# Reshaping a minibinder against SdhE

On the FAD assembly factor SdhE, several helices and an adjoining loop form a surface of mixed character: hydrophobic side chains, exposed backbone and scattered charges. An 89-residue minibinder covers this patch with its first and third helices.

Target sequence: MIVETSEARLKRMRMRSWRRGTKEMDLILGPWADEMLASLDEATLTLYDALLEENDQDLYLWVSGALPCPEVYAELLTTIAHFARSRHLNVRA

Starting binder sequence: NEELSESEEKAKRVLKAIKLMKKALKKAKKKGEYDEDDIEKIIEALEGQSELVLWFMGLFFRVRVKELGLSEEVYESFMKKLKKLIKKQ

Predicted structure:
């Protein structure tokens, strides 16, 4: 069933978001995935699944804006970056 | 192309800052206290970076401080200097 496959996909993507090679990437991707994955449309979900395959150093440099990212990820990474900044800014300056 | 060269140089300085941070905090863990000179080297490597980059460096630093069980004072000292950089730029 497509519904069962979708649930397994979301669980896998959520796990992949929290189980990075670095704690920094856990804290950038994990909370965003918890909040957003269930509400993403199919195109964005597919794009995020592709993003999860990128290495942590590239992801960190892209999400922070230290390096230009592939244009396909630009809107998605901007959303993730602002979510992460907003969350951490609200946790005691 | 001057703009492309500047972007590449900024990225290299961020990677340098990450390397310096890992080295400094590993050293601090061994000694039980941090070295202010090591913090200054990290901050120097971050000069000229955007506010967003500096904020993510703050996150990176805090995560490492907590992971190594170092005092929150170490993070607070680092963030104080980062905020000064943001104001300069």
């Amino acid at each position: 069933m497509i519904v069962e496959t979708s649930e397994a996909r979301l669980k896998r993507m959520r796990m992949r978001s929290w189980r990075r090679g670095t704690k920094e990437m856990d804290l950038i991707l994990g909370p965003w995935a918890d909040e957003m994955l269930a509400s993403l449309d199919e195109a964005t979900l597919t794009l995020y699944d592709a993003l999860l395959e990128e290495n942590d150093q590239d992801l960190y440099l892209w999400v922070s804006g230290a390096l230009p990212c592939p244009e396909v990820y630009a809107e998605l990474l901007t959303t993730i970056a602002h979510f992460a900044r907003s969350r951490h800014l609200n946790v005691r300056a | 192309n001057e703009e492309l060269s500047e972007s590449e140089e900024k990225a290299k300085r961020v990677l340098k800052a990450i390397k310096l941070m890992k080295k400094a905090l590993k050293k601090a863990k061994k000694k039980g206290e941090y070295d202010e000179d090591d913090i200054e080297k990290i901050i120097e490597a971050l000069e000229g970076q955007s506010e967003l980059v500096l904020w993510f460096m703050g996150l990176f630093f805090r995560v490492r401080v907590k992971e190594l069980g170092l005092s929150e004072e170490v993070y607070e000292s680092f963030m104080k200097k980062l905020k000064k950089l943001i104001k300069k730029q």

Every verdict on binding comes from a modelled interface, so structures and outcomes alike are computed, not measured. Each design changes the binder, building on the best design so far, and is compared with it.

## Design 1: p.Leu15Phe

Q: Should p.Leu15Phe count as a predicted downgrade from the starting design?

A: Yes, a downgrade. Leu15, in binder helix 1, rests against target Gln57 and Leu61. With phenylalanine, no reliable binding arrangement emerges, perhaps because the ring is too bulky for this spot. Leucine stays.

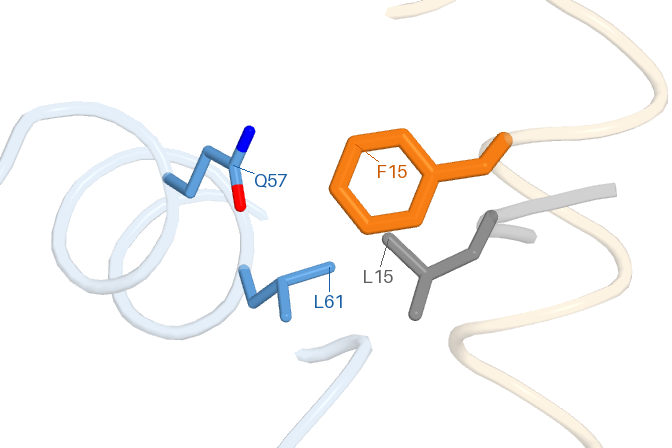
The p.Leu15Phe change beside target Gln57 and Leu61, with the old side chain gray, the new one orange and target residues blue. Dashes in these pictures mark polar contacts in a single prediction; the text counts only contacts that most of the models share.

## Design 2: p.Glu51Gln

Q: What happens to binding if we go with p.Glu51Gln?

A: Predicted binding gets weaker. Glu51, in binder helix 3, forms a salt bridge with target Arg85. Glutamine has a similar shape but is neutral, and the binder's placement becomes uncertain, suggesting that the charge matters. Glutamate stays.

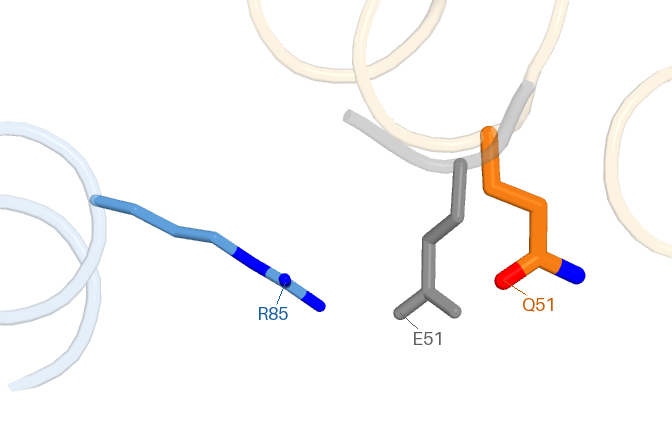
The p.Glu51Gln change beside target Arg85.

## Design 3: p.Trp55Thr + p.Phe56Ala + p.Leu59Asn

Q: At a best estimate, does p.Trp55Thr + p.Phe56Ala + p.Leu59Asn strengthen, weaken or preserve binding?

A: It weakens binding greatly, by this prediction. The original helix 3 side chains cover a broad target patch including Ile28, Val63, Ala81 and His88. Smaller or more polar replacements give no dependable complex, plausibly through lost hydrophobic packing, though no single change can be blamed. All are dropped.

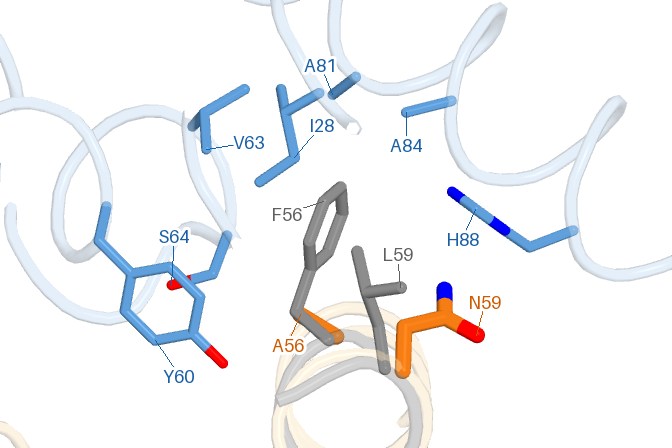
The p.Phe56Ala + p.Leu59Asn changes laid onto the earlier design's pose, near target Ile28, Val63, Ala81 and His88.

## Design 4: p.Leu52Gln + p.Val53Thr + p.Tyr75Phe

Q: How is binding affected by p.Leu52Gln + p.Val53Thr + p.Tyr75Phe?

A: Positively, in the prediction. In binder helix 3, Leu52 and Val53 simply lean on target Ser64 and Ala66. Gln52 keeps the Ser64 contact and hydrogen-bonds to the backbone of target Val63, while Thr53 bonds to the Ser64 backbone through both its side chain and its own backbone. Binder Trp55 and Leu59 also gain contact with target Val91 and Leu89, respectively.

Position 75, in binder helix 4, has no lasting target contact either way. Satisfying exposed backbone is a plausible benefit, but the contributions cannot be separated. All three changes carry forward.

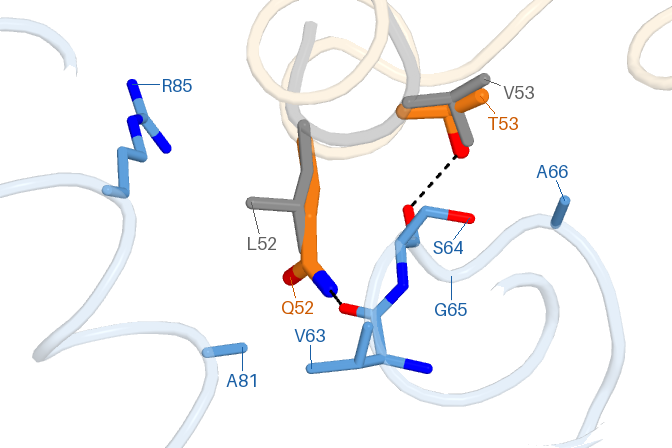
The p.Leu52Gln + p.Val53Thr changes beside target Val63, Ser64, Gly65 and Ala66.

## Design 5: p.Thr53Asn

Q: Is p.Thr53Asn a predicted downgrade from the best design so far?

A: Yes, a downgrade. Binder Thr53 hydrogen-bonds to the backbone of target Ser64, whereas asparagine only grazes Ser64 and Ala66. Binder Gln52 loses its Ser64 packing too. Polarity alone seems insufficient without suitable geometry, and threonine stays.

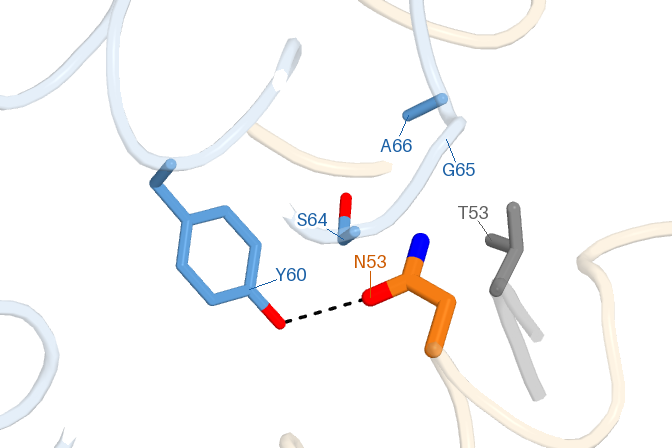
The p.Thr53Asn change beside target Ser64, Gly65 and Ala66.

## Design 6: p.Arg64Val

Q: What happens to binding with p.Arg64Val?

A: Very little; predicted binding is roughly unchanged. Arg64, in binder helix 3, forms a salt bridge with target Glu24, while valine makes no persistent contact. Binder Lys22 pairs with Glu24 instead, which may compensate. Arginine stays.

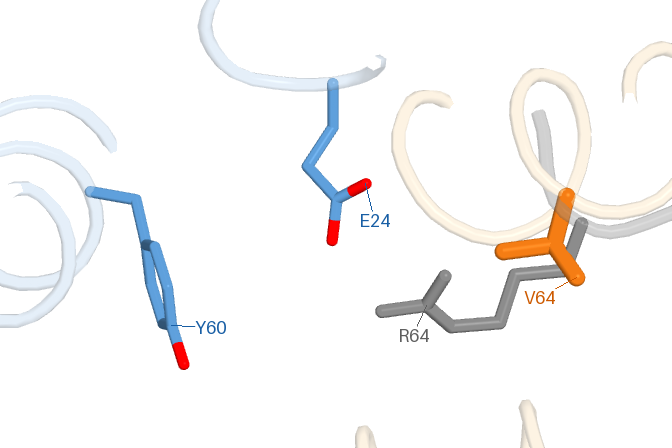
The p.Arg64Val change beside target Glu24 and Tyr60.

## Design 7: p.Gln52His

Q: Would you expect p.Gln52His to strengthen, weaken or preserve binding?

A: It preserves binding, by this prediction. Like glutamine, histidine hydrogen-bonds to the target's Val63 backbone and touches Ser64. It adds a hydrogen bond to target Arg85, but binder Thr53 loses its backbone-to-backbone bond with Ser64. Gains and losses may cancel, and glutamine stays.

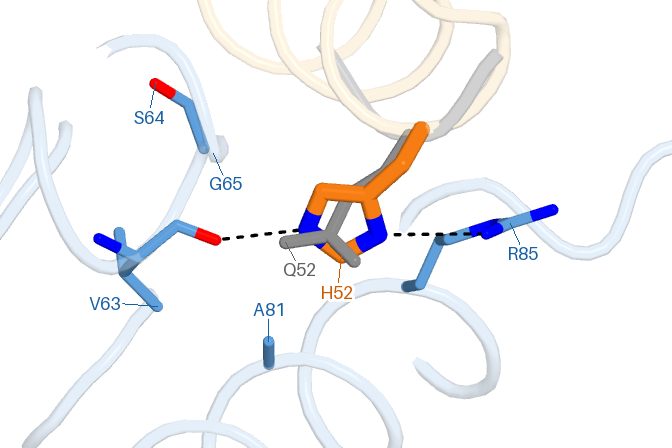
The p.Gln52His change beside target Val63, Ser64 and Arg85.

## Design 8: p.Phe56Leu

Q: How does p.Phe56Leu affect binding?

A: Very negatively, in the prediction. Phe56, in binder helix 3, nestles among target Ile28, Val63, Ser64, Ala81, Ala84 and Arg85. With leucine, the binder cannot be placed reliably. Being hydrophobic is apparently not enough, and the site may need the broad ring to fill it. Phenylalanine stays.

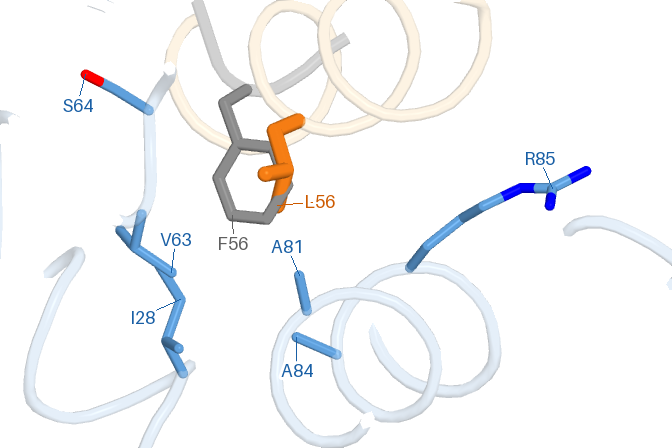
The p.Phe56Leu change among target Ile28, Val63, Ala81 and Ala84.

## Design 9: p.Ala11Ile

Q: Should we consider p.Ala11Ile a predicted downgrade?

A: Yes, a downgrade. Ala11, in binder helix 1, sits against target Leu61 and Leu67. Isoleucine only brushes target Ala66 and Leu67, and binder Leu15 loses contact with target Gln57. The branched side chain may prop the helix away from the surface. Alanine stays.

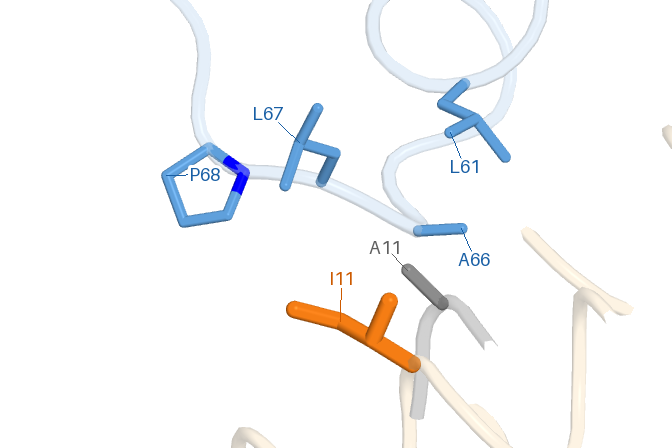
The p.Ala11Ile change beside target Leu61, Ala66 and Leu67.

## Design 10: p.Phe56Asn

Q: What happens to binding if we choose p.Phe56Asn?

A: Predicted binding gets weaker. Asparagine hydrogen-bonds to target Arg85 and the backbone of Val63 and Ser64, but gives up the ring's contacts with Ile28, Ala81 and Ala84. Binder Gln52 also loses its hold on Val63 and Ser64. The new bonds may explain why asparagine costs less than leucine, yet they seem a poor substitute for the ring. Phenylalanine stays.

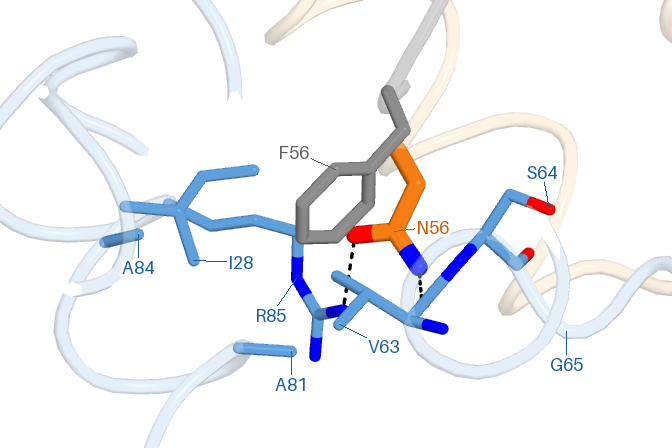
The p.Phe56Asn change among target Ile28, Val63, Ser64 and Arg85.

## Design 11: p.Ile18Lys + p.Gln52Asn + p.Thr53Pro

Q: Is p.Ile18Lys + p.Gln52Asn + p.Thr53Pro likely to strengthen, weaken or preserve binding?

A: It weakens predicted binding sharply. Ile18, in binder helix 1, lies against target Tyr60, while binder Gln52 and Thr53 bond to target backbone. The changes put a charge at a hydrophobic contact, shorten one hydrogen-bonding side chain and remove another. Any could contribute to the lack of a convincing complex, and none is kept.

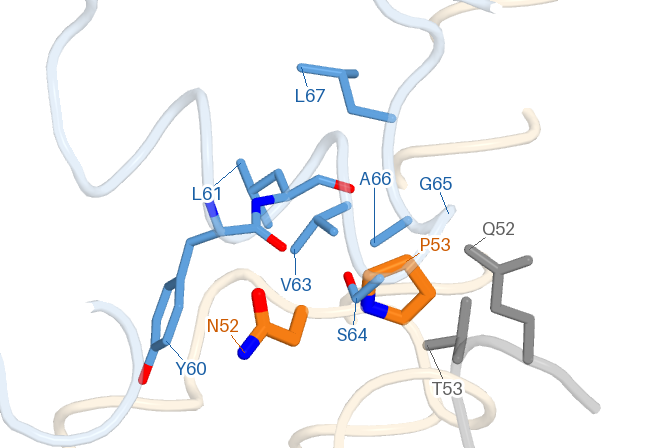
The p.Gln52Asn + p.Thr53Pro changes laid onto the earlier design's pose, near target Val63, Ser64 and Ala66.

## Design 12: p.Gln52Ser

Q: How is binding affected by p.Gln52Ser?

A: Negatively, in the prediction. Binder Gln52 reaches the target's Val63 backbone and rests on Ser64. Serine may be too short to do the same, although the modelled complex is too uncertain to show this. Glutamine stays.

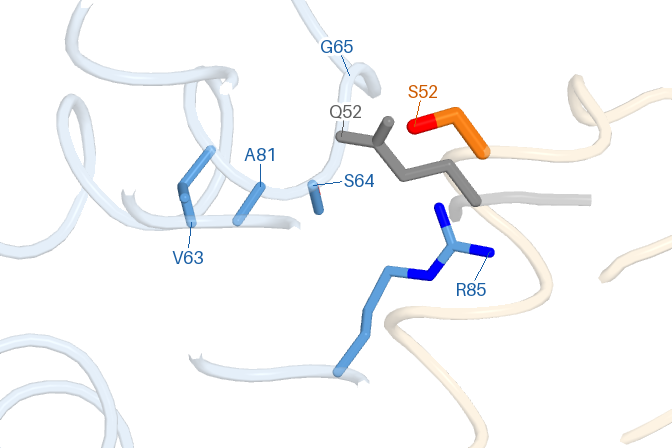
The p.Gln52Ser change beside target Val63, Ser64 and Arg85.

## Design 13: p.Gln52Asp

Q: Does p.Gln52Asp amount to a predicted downgrade?

A: Yes, a downgrade. Aspartate forms a salt bridge with target Arg85 but loses glutamine's contacts with Val63 and Ser64. Unlike glutamine or histidine, its charged side chain cannot donate a hydrogen bond to a backbone carbonyl, which may matter more here than pairing charges. Glutamine stays.

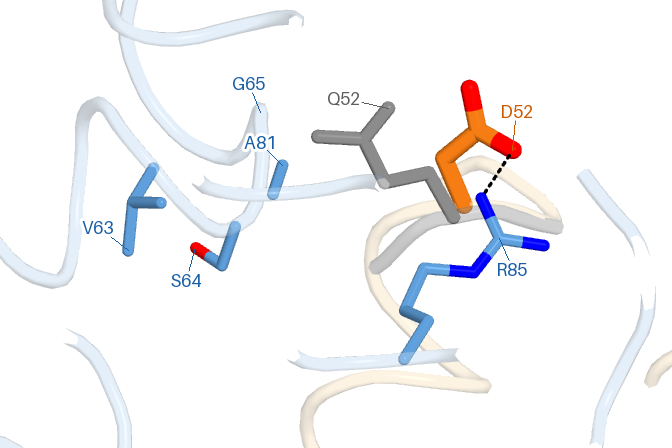
The p.Gln52Asp change beside target Val63, Ser64 and Arg85.

## Design 14: p.Phe56Leu + p.Phe60Tyr + p.Arg62Gln

Q: What happens to binding with p.Phe56Leu + p.Phe60Tyr + p.Arg62Gln?

A: Predicted binding gets much weaker. Along binder helix 3, Phe56 fills the site around target Ile28, Phe60 meets target Glu24 and Tyr60, and Arg62 just skims target His88. The variant has no trustworthy placement. Since p.Phe56Leu alone is very damaging, it could account for this, leaving the other effects unknown. All are dropped.

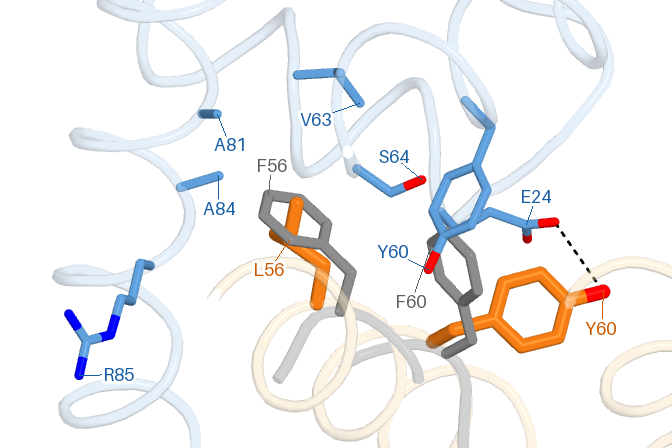
The p.Phe56Leu + p.Phe60Tyr changes near target Glu24, Tyr60, Val63 and Ala84.

## Design 15: p.Thr53Pro

Q: By your best estimate, does p.Thr53Pro strengthen, weaken or preserve binding?

A: It weakens binding, as computed. Proline lacks threonine's hydroxyl and backbone NH, and merely rests against target Ser64 and Gly65. The binder shifts: its Gln52 and Trp55 find hydrogen bonds to Ser64, but its Val14 and Leu15 lose contacts with target Ala66, Gln57 and Leu61. Threonine seems to help align both helices, and it stays.

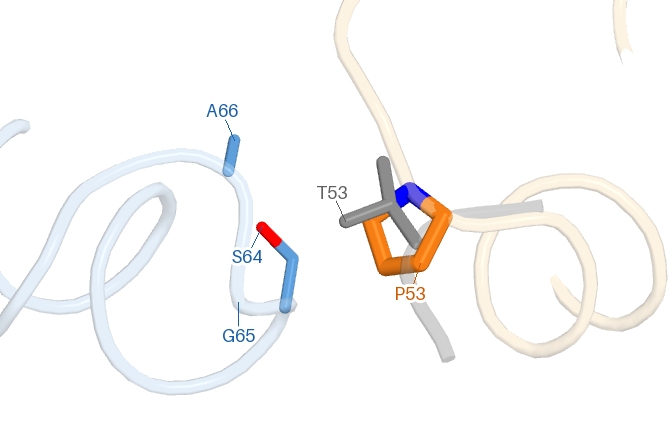
The p.Thr53Pro change beside target Ser64, Gly65 and Ala66.

## Design 16: p.Leu15Lys + p.Lys30Gly + p.Arg62Leu

Q: How does binding respond to p.Leu15Lys + p.Lys30Gly + p.Arg62Leu?

A: Very negatively, in the prediction. Of these binder residues, only Leu15 is firmly engaged, against target Gln57 and Leu61. Lysine brings a charge there, while glycine at position 30 may loosen helix 1. With no reliable complex and no change isolated, the cause remains open. None is kept.

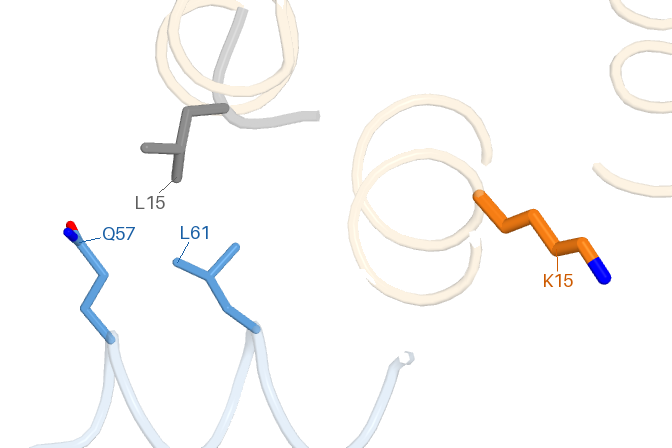
The p.Leu15Lys change laid onto the earlier design's pose, beside target Gln57 and Leu61.

## Design 17: p.Trp55Phe

Q: Should p.Trp55Phe count as a predicted downgrade from the best design so far?

A: No, a large upgrade. Trp55, in binder helix 3, leans on target Val91. Phenylalanine instead settles against target Ala84, Arg85, His88, Leu89 and Asn90, with a backbone hydrogen bond to Asn90. The smaller ring appears to fit this stretch more closely, although binder Phe60 loses contact with target Tyr60. The change carries forward.

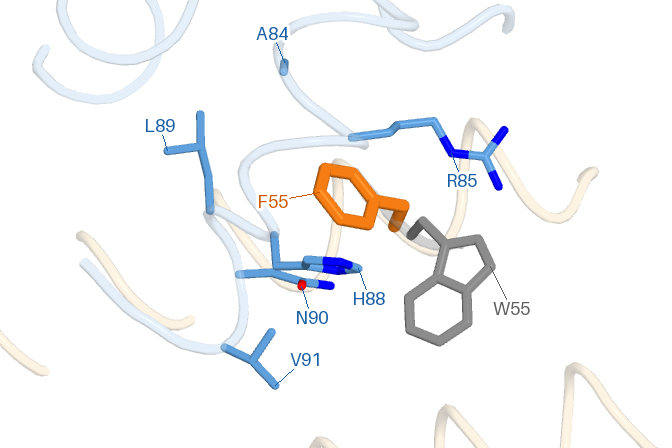
The p.Trp55Phe change beside target Ala84, Arg85, His88, Leu89, Asn90 and Val91.

## Design 18: p.Phe60Met

Q: What happens to binding if we go with p.Phe60Met?

A: Predicted binding improves. Phe60, in binder helix 3, now touches only target Glu24, whereas methionine also reaches target Tyr60, perhaps because its flexible chain adapts better. Binder Met57 gains a backbone hydrogen bond to that tyrosine, and binder Leu59 and Glu67 meet target His88 and Lys23, respectively. Binder Phe55 gives up target Ala84. The change is kept.

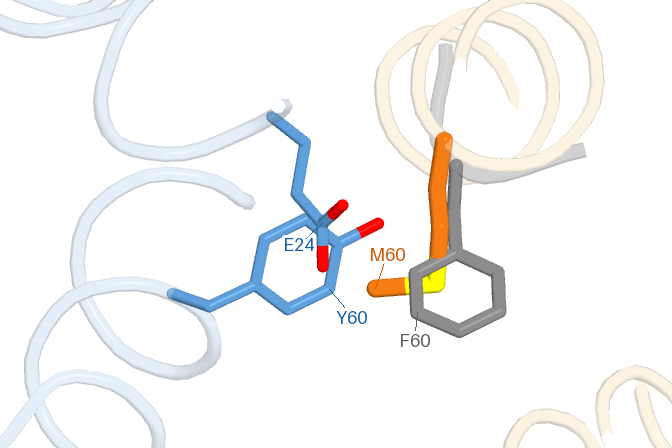
The p.Phe60Met change beside target Glu24 and Tyr60.

## The resulting binder

The best design overall is design 18, carrying p.Leu52Gln + p.Val53Thr + p.Trp55Phe + p.Phe60Met + p.Tyr75Phe. Its predicted binding is far better than the starting design's, and its interface is modelled with confidence.

Final binder sequence: NEELSESEEKAKRVLKAIKLMKKALKKAKKKGEYDEDDIEKIIEALEGQSEQTLFFMGLMFRVRVKELGLSEEVFESFMKKLKKLIKKQ

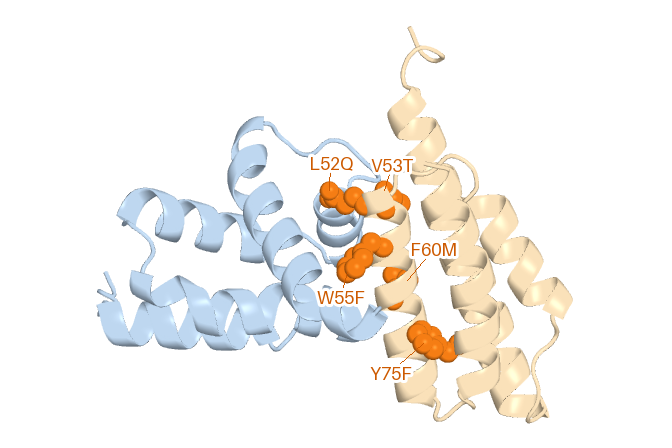
The whole final complex, with the target pale blue, the binder pale orange and side chains that differ from the start as orange spheres.

## What SdhE wants from a binder

The predictions favor an interface centered on binder helix 3. Phe56 occupies the site lined by target Ile28, Ala81 and Ala84, with Leu59 alongside. Phenylalanine is preferred to tryptophan at position 55, though its partners vary between models and end up as target Arg85 and Arg92. With Phe55 present, flexible methionine suits position 60, against target Glu24 and Tyr60.

They also favor hydrogen bonds to the target's backbone around Val63 and Ser64: a donor with enough reach at binder position 52, such as glutamine or histidine, and threonine at 53. A negative charge at 51 suits target Arg85, whereas the salt bridge from binder Arg64 appears replaceable. On binder helix 1, small Ala11 and aliphatic Leu15 suit the surface around target Leu61.

The predictions argue against extra bulk at binder positions 11 and 15, neutralizing 51, short side chains at 52, asparagine or proline at 53 and, above all, giving up the aromatic ring at 56.